Interviewer: The binder covers a patch where a beta strand runs beside a helix on the target, a MoaD/ThiS family protein from a Thermoprotei archaeon. The binder is a nanobody, and both chains are numbered sequentially, with no antibody scheme.

The target sequence is MRVSVKILARGETVELELPEGTTVKKLMEVLKIDSTRSIVIKNAEALPENYVLKEGDKITVLPIVSGG

The starting nanobody is QVQLQESGGGLVQAGGSLRLSCAASGGTLRDYLVGWFRQAPGKEREFVAASLWILGIRYYADSVRGRFTISRDNAKNTVYLEMNSLKPEDTAVYYCAAGDYEKASPLSYEGYEFWGQGTQVTVSS

Modelled complex:
Amino acid sequence: MRVSVKILARGETVELELPEGTTVKKLMEVLKIDSTRSIVIKNAEALPENYVLKEGDKITVLPIVSGG
Amino acid sequence: QVQLQESGGGLVQAGGSLRLSCAASGGTLRDYLVGWFRQAPGKEREFVAASLWILGIRYYADSVRGRFTISRDNAKNTVYLEMNSLKPEDTAVYYCAAGDYEKASPLSYEGYEFWGQGTQVTVSS
């Protein structure tokens, strides 16, 4: 399956071909993104780490910023 | 120990196709993250595509999405980049690289230990 990932902190977008059943947790691992410092969103909603990615998903990875 | 050699570059007209090969000797590519990078004159080396075969994952830069396909033939110890719908902005020296998938960054040249000499791709109008 194919997904598009925008990594906001880096201004980068990458297209991935992934095995069926790949979760958000696994996606973060293979992109080398620290999941404790990032949030994954789709359609303005946060996705849980056990969310199973679907064909054509467009997701954004945002850094978690400690407020001021 | 792993030595990489690219081939398949050349001059092609816009809209054309090329297939690059990256043959390895001195070790198997099976467990490596293998990537293609390119460098145009006056620009930094940039990520194009990468293959993590053991996990069934392929990565593509947005600029080549839908036009390039990375593949492997582990029996021939070779990685390929099939380039279709080529554009003048694809003109660059293309490099094959391999690195330990635990250490290499899939989207940048960081962590790739082994590099080929490069093959020139020129896309003319």
């Amino acid at each position: 399956m194919r997904v598009s990932v925008k990594i906001l902190a880096r201004g980068e977008t990458v297209e991935l071909e992934l095995p069926e059943g790949t979760t958000v947790k696994k996606l973060m691992e293979v992109l080398k993104i620290d999941s404790t410092r990032s949030i994954v969103i789709k359609n303005a909603e946060a996705l849980p780490e056990n969310y199973v990615l679907k064909e054509g998903d467009k997701i954004t990875v945002l850094p978690i910023v400690s407020g001021g | 120990q792993v030595q990489l050699q690219e081939s398949g570059g050349g001059l092609v007209q816009a809209g054309g196709s090329l297939r690059l090969s990256c043959a390895a000797s001195g070790g198997t590519l099976r467990d490596y993250l293998v990537g293609w990078f390119r460098q145009a004159p006056g620009k930094e080396r940039e990520f194009v595509a990468a293959s993590l075969w053991i996990l069934g994952i392929r990565y593509y830069a947005d600029s080549v999405r839908g036009r390039f396909t990375i593949s492997r033939d582990n029996a021939k110890n070779t990685v390929y980049l099939e380039m279709n719908s080529l554009k003048p902005e694809d003109t660059a020296v293309y490099y094959c690289a391999a690195g330990d998938y635990e250490k290499a960054s899939p989207l940048s040249y960081e962590g790739y230990e082994f590099w080929g000499q490069g093959t020139q791709v020129t896309v003319s109008s």

How do they meet?

Designer: The nanobody's CDR2 and the adjoining framework lie along the target strand from T13 to L18, with CDR2 also reaching V30 and L31 in the helix. CDR3 meets target V14 and the loop residue K32. Every structure and outcome here comes from prediction, and no binding has been measured.

Interviewer: What does I57Y do in the nanobody's CDR2?

Designer: Predicted binding is much weaker. I57 rests against target L18 and V30, bridging strand and helix, whereas the tyrosine mutant has no reliable placement on the target. The ring may be too large for that space.

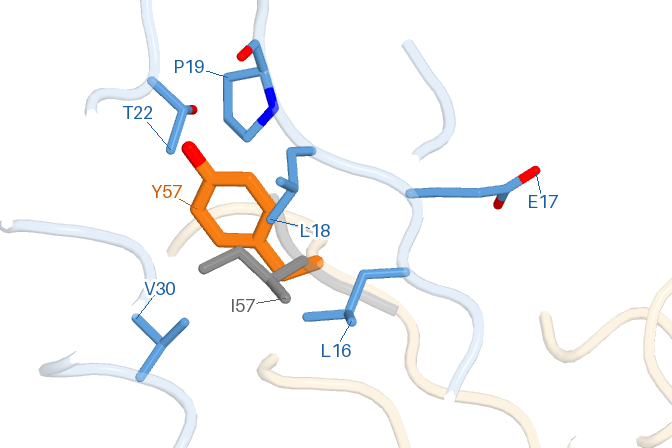
I57Y overlaid on the starting pose near target L18 and V30, with the old side chain gray, the new one orange and target residues blue. Each close-up shows one of several predicted models, with close polar atoms joined by dashes; only those that persist from model to model count as bonds in the text.

Interviewer: And L107E, in CDR3?

Designer: It is predicted to impair binding severely. L107 touches target V14, and with glutamate the complex becomes uncertain. A charge is probably a poor partner for that nonpolar side chain, especially with the acidic target E12 nearby.

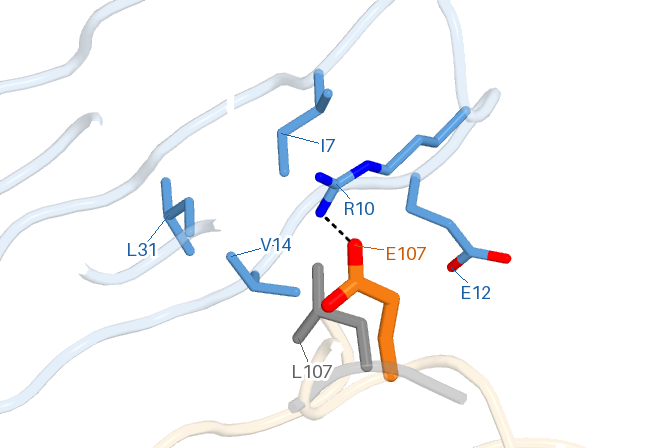
L107E with target I7, R10, E12, V14 and L31.

Interviewer: How does L55I in CDR2 fare?

Designer: This mutant is predicted to bind far more weakly. L55 only grazes target P19, K26 and V30, yet its isomer leaves the docking unresolved. Such light contacts don't explain so large an effect.

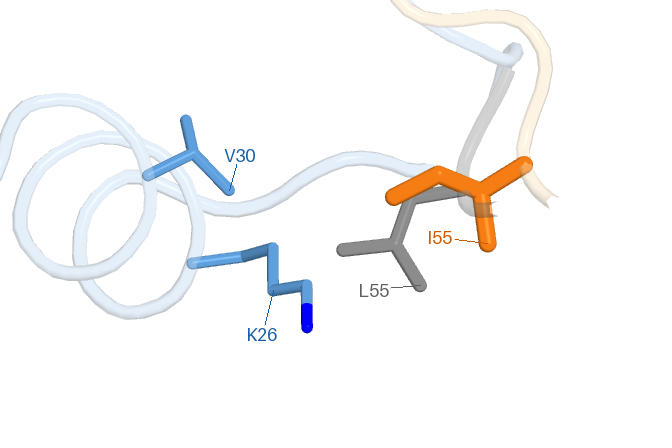
L55I overlaid on the starting pose beside target K26 and V30.

Interviewer: What about E102G in CDR3?

Designer: That is computed to be highly unfavorable. E102 just brushes target K32, and no dependable pose emerges with glycine. Glycine might loosen the loop, and the mutation removes a negative charge near the lysine, but either cause is conjecture.

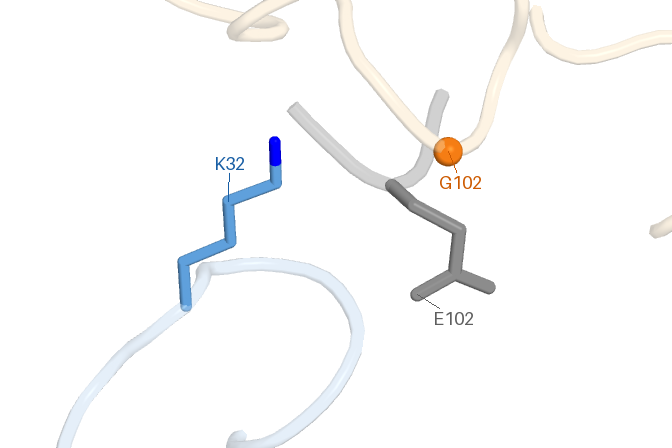
E102G beside target K32.

Interviewer: What happens with A104V in the same loop?

Designer: Predicted binding is stronger, and this mutant becomes the current lead. A104 makes a backbone hydrogen bond to target K32. V104 gives that up and hardly meets the lysine, while the nanobody's S105 now settles against it. I infer that valine helps by adjusting the loop, since it adds little contact itself.

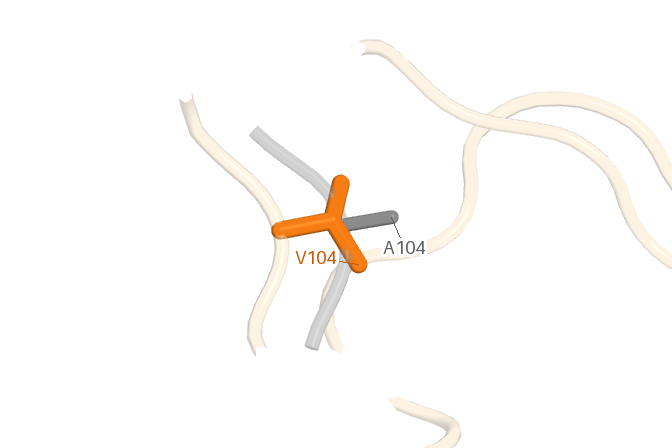
A104V, with no target residue close enough to be drawn.

Interviewer: With V104 in place, what does R58Y do in CDR2?

Designer: It is predicted to weaken binding greatly. R58 lies against target E17, pairs with it backbone to backbone and forms a salt bridge with it. Tyrosine keeps the first two interactions and loses the bridge. A rigid, neutral ring seems ill suited to this acidic spot.

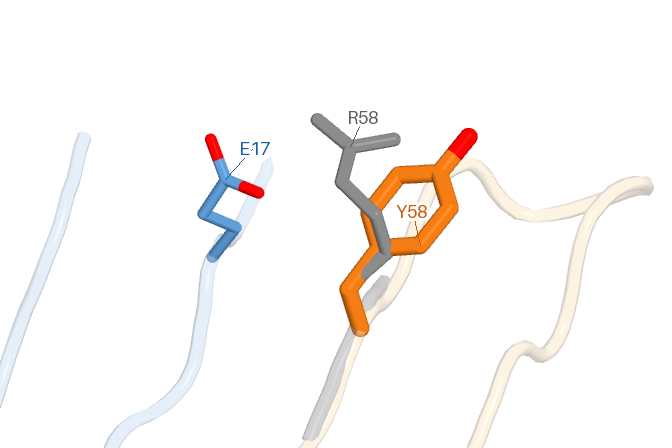
R58Y beside target E17.

Interviewer: How about S105L in CDR3?

Designer: The mutant is predicted to bind more weakly than the current lead. Leucine leans on target K32 as serine does, the nanobody's Y101 gains contact with that lysine, and V104 gains a backbone hydrogen bond to it. Those additions don't account for the decline, so more contacts need not mean a better design.

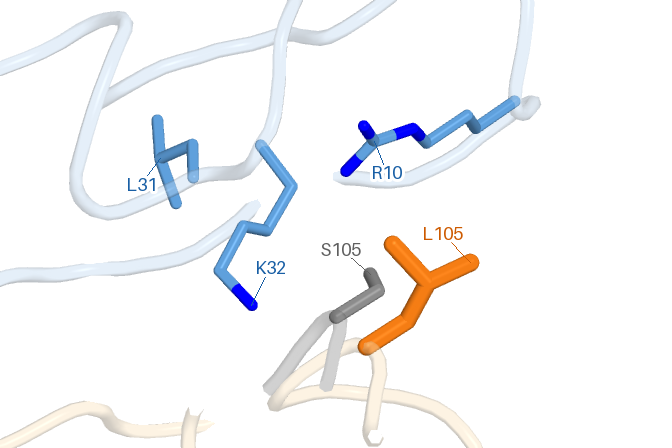
S105L with target R10, L31 and K32.

Interviewer: What is the effect of Y59E in CDR2?

Designer: Predicted binding is far weaker. Y59 sits against target L16, V30 and L31 and hydrogen bonds to the V30 backbone. With glutamate, the nanobody finds no convincing position. Trading a broad ring for a charge among nonpolar residues is likely to be costly.

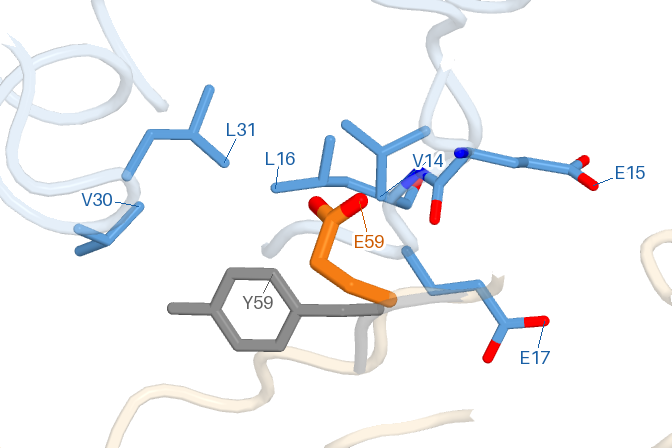
Y59E overlaid on the lead's pose near target V14, L16, V30 and L31.

Interviewer: And I57L?

Designer: It is computed to be strongly unfavorable. The isoleucine's contacts with target L18 and V30 give way to an ill-defined complex. Leucine is the same size and similarly hydrophobic, so shape may be what matters: isoleucine branches closer to the backbone.

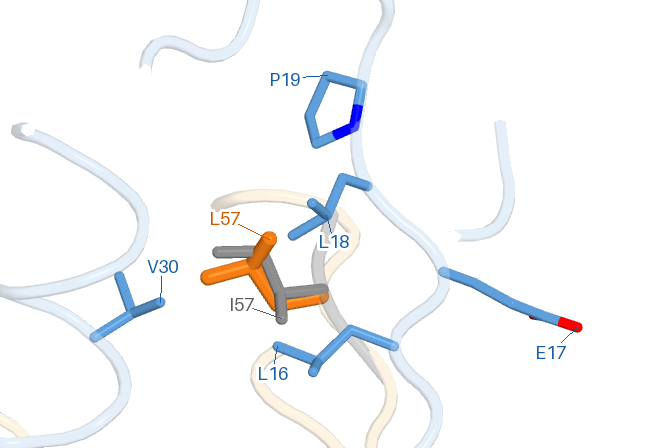
I57L overlaid on the lead's pose near target L16, L18 and V30.

Interviewer: What does L107Y give?

Designer: A mutant predicted to bind much more weakly. Leucine meets target V14, but tyrosine yields no trustworthy arrangement of the two proteins. Since glutamate also fares badly, the site may need a side chain that is both nonpolar and moderate in size.

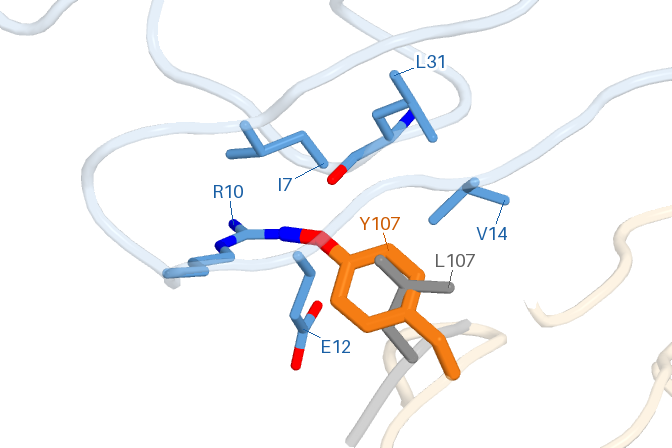
L107Y with target I7, R10, E12, V14 and L31.

Interviewer: How does Y59F compare?

Designer: It is predicted to improve binding, and it joins V104 in the current lead. Without the hydroxyl, the hydrogen bond to the backbone of target V30 goes. The ring still touches L16, V30 and L31 and now reaches V14, while the nanobody's S105 gains a hydrogen bond to the L31 backbone. A wholly nonpolar ring apparently suits this cluster better.

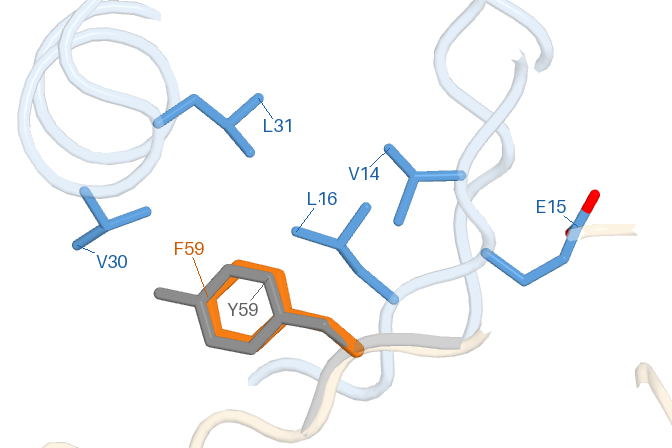
Y59F with target V14, L16, V30 and L31.

Interviewer: On that lead, what does L55N do?

Designer: It is predicted to impair binding sharply. Here L55 lies against target K26, and the asparagine mutant cannot be placed with confidence. Leucine may cover the hydrocarbon stem of the lysine in a way that neither a polar amide nor the differently branched isoleucine can.

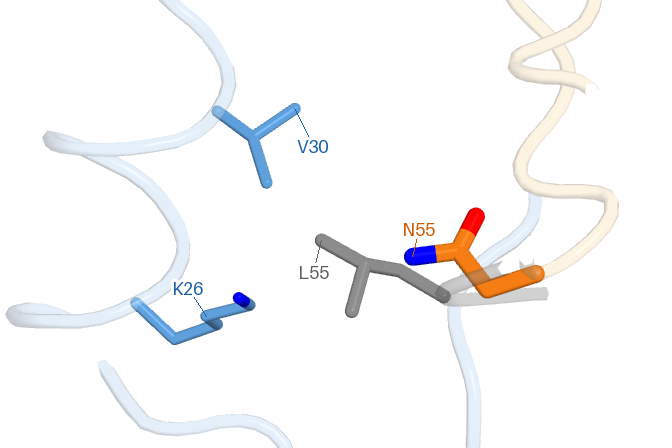
L55N with target K26 and V30.

Interviewer: What about R58V?

Designer: Predicted binding is weaker. Valine retains the backbone pairing with target E17 but loses both the side-chain contact and the salt bridge, presumably because it is short and uncharged. It costs less than tyrosine does on the earlier lead, which the contacts don't explain.

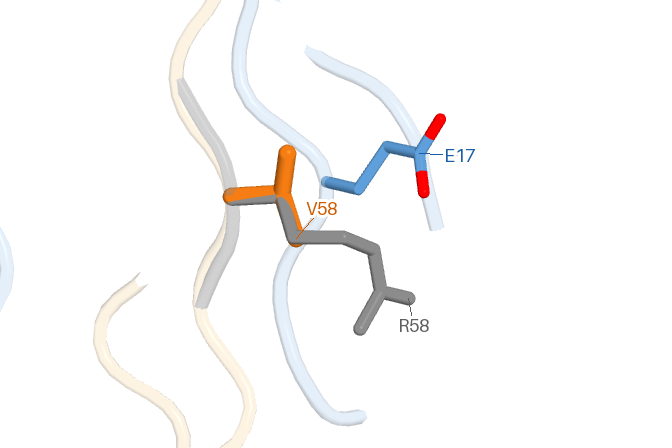
R58V beside target E17.

Interviewer: And L107F?

Designer: That is computed to be very unfavorable. In the current lead, L107 touches target V14 and L31. Phenylalanine keeps both and adds I7, R10 and E12, while the nanobody's D62 is no longer close to the like-charged target E15. Those changes look helpful, so they don't explain the result. Possibly the ring, like tyrosine's, is too bulky to sit comfortably.

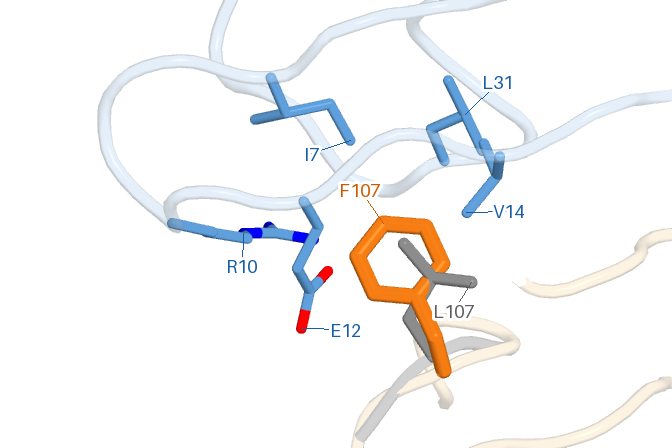
L107F with target I7, R10, E12, V14 and L31.

Interviewer: What comes of P106A in CDR3?

Designer: The mutation is predicted to weaken binding substantially. P106 rests on target L31, whereas alanine makes no lasting contact, and the hydrogen bond from the nanobody's S105 to the L31 backbone disappears. Proline probably supplies a nonpolar surface and also holds its neighbor in position.

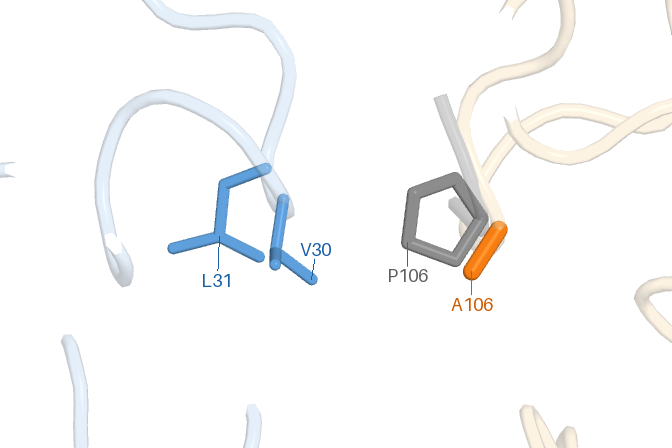
P106A with target V30 and L31.

Interviewer: How does F59W do?

Designer: Predicted binding is much weaker. Tryptophan keeps phenylalanine's contacts with target V14, L16 and V30 but loses L31. The nanobody's S105 loses its hydrogen bond to L31, R65 loses its salt bridge to target E15, and D62 no longer sits near E15. Changes so widespread suggest that the larger ring shifts the interface.

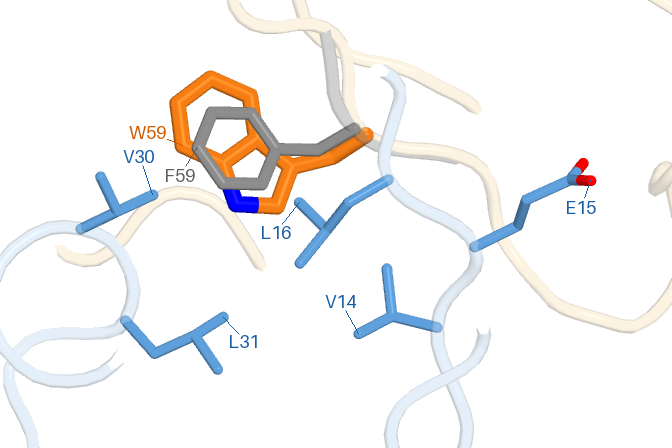
F59W with target V14, E15, L16, V30 and L31.

Interviewer: What does I57L do now that F59 is present?

Designer: Again the mutant is predicted to bind far more weakly. This time it has a defined pose, with leucine touching target L18 and V30 as isoleucine does. The nanobody's S105 even gains a hydrogen bond to target R10, and P106 reaches V30. The contacts offer no cause, but the same result on two leads supports a preference for isoleucine's shape.

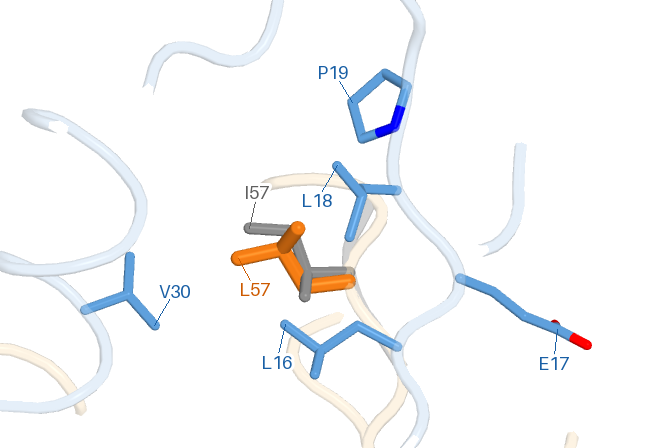
I57L with target L16, L18 and V30.

Interviewer: And R58K?

Designer: Predicted binding is about the same, so the current lead keeps arginine. Lysine preserves the backbone pairing and side-chain contact with target E17, without the salt bridge. That bridge therefore seems dispensable. Taken with tyrosine and valine, this suggests that a long, flexible, positive side chain is what counts.

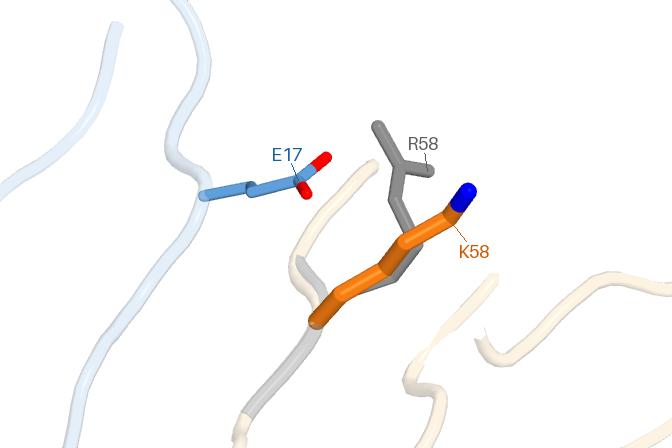
R58K beside target E17.

Interviewer: What does V104I change?

Designer: Predicted binding is essentially unchanged, and valine stays. V104 skims target K32, and isoleucine skims both K32 and V30. Both side chains branch next to the backbone, which fits the idea that this position acts through the shape of the loop.

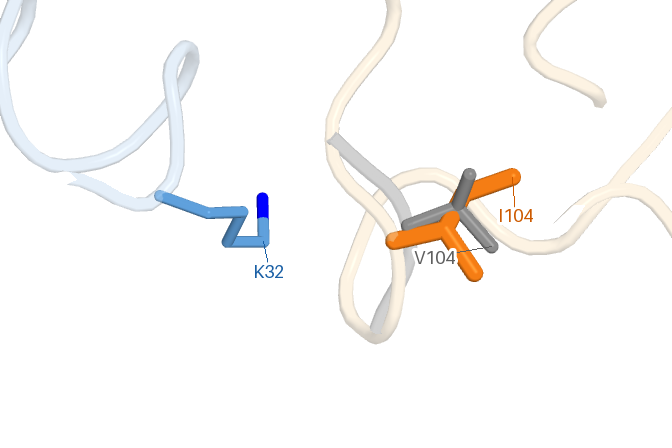
V104I beside target K32.

Interviewer: Which design comes out best overall?

Designer: The one carrying A104V and Y59F. It has a confidently modelled interface and is predicted to bind much more tightly than the starting nanobody.

Its sequence is QVQLQESGGGLVQAGGSLRLSCAASGGTLRDYLVGWFRQAPGKEREFVAASLWILGIRFYADSVRGRFTISRDNAKNTVYLEMNSLKPEDTAVYYCAAGDYEKVSPLSYEGYEFWGQGTQVTVSS

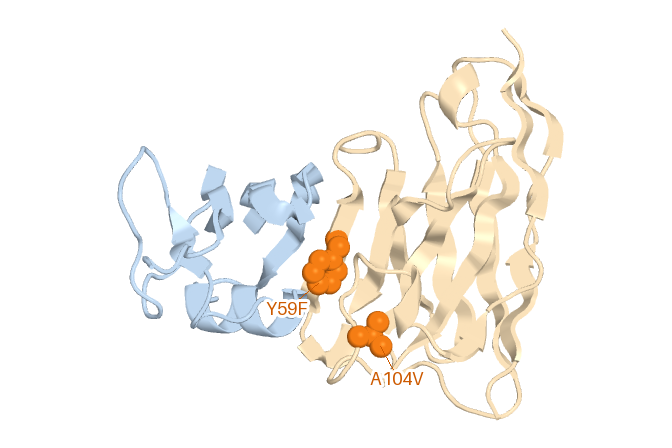
The whole final complex, with the target pale blue, the nanobody pale orange and the side chains that differ from the start as orange spheres.

Interviewer: So what does this target want from a binder?

Designer: The predictions favor closely fitted nonpolar side chains over target V14, L16, L18, V30 and L31. On the nanobody, that means phenylalanine at 59, isoleucine at 57, proline at 106 and leucine at 107, with leucine at 55 against target K26.

Along the target strand, the modelled nanobody pairs its backbone through R58, Y60 and D62 with E17, E15 and T13, and R65 forms a salt bridge to E15. Of those nanobody positions only 58 is varied, and there arginine or lysine is favored. Near target K32, the predictions favor valine or isoleucine at 104, the small serine at 105 and keeping glutamate at 102.

They disfavor charges in the nonpolar patch, aromatic rings at 57, 58 or 107, and tryptophan at 59. Even exchanging leucine and isoleucine at 55 or 57 is computed to be costly, so matching the shape of this surface appears to matter more than adding contacts to it.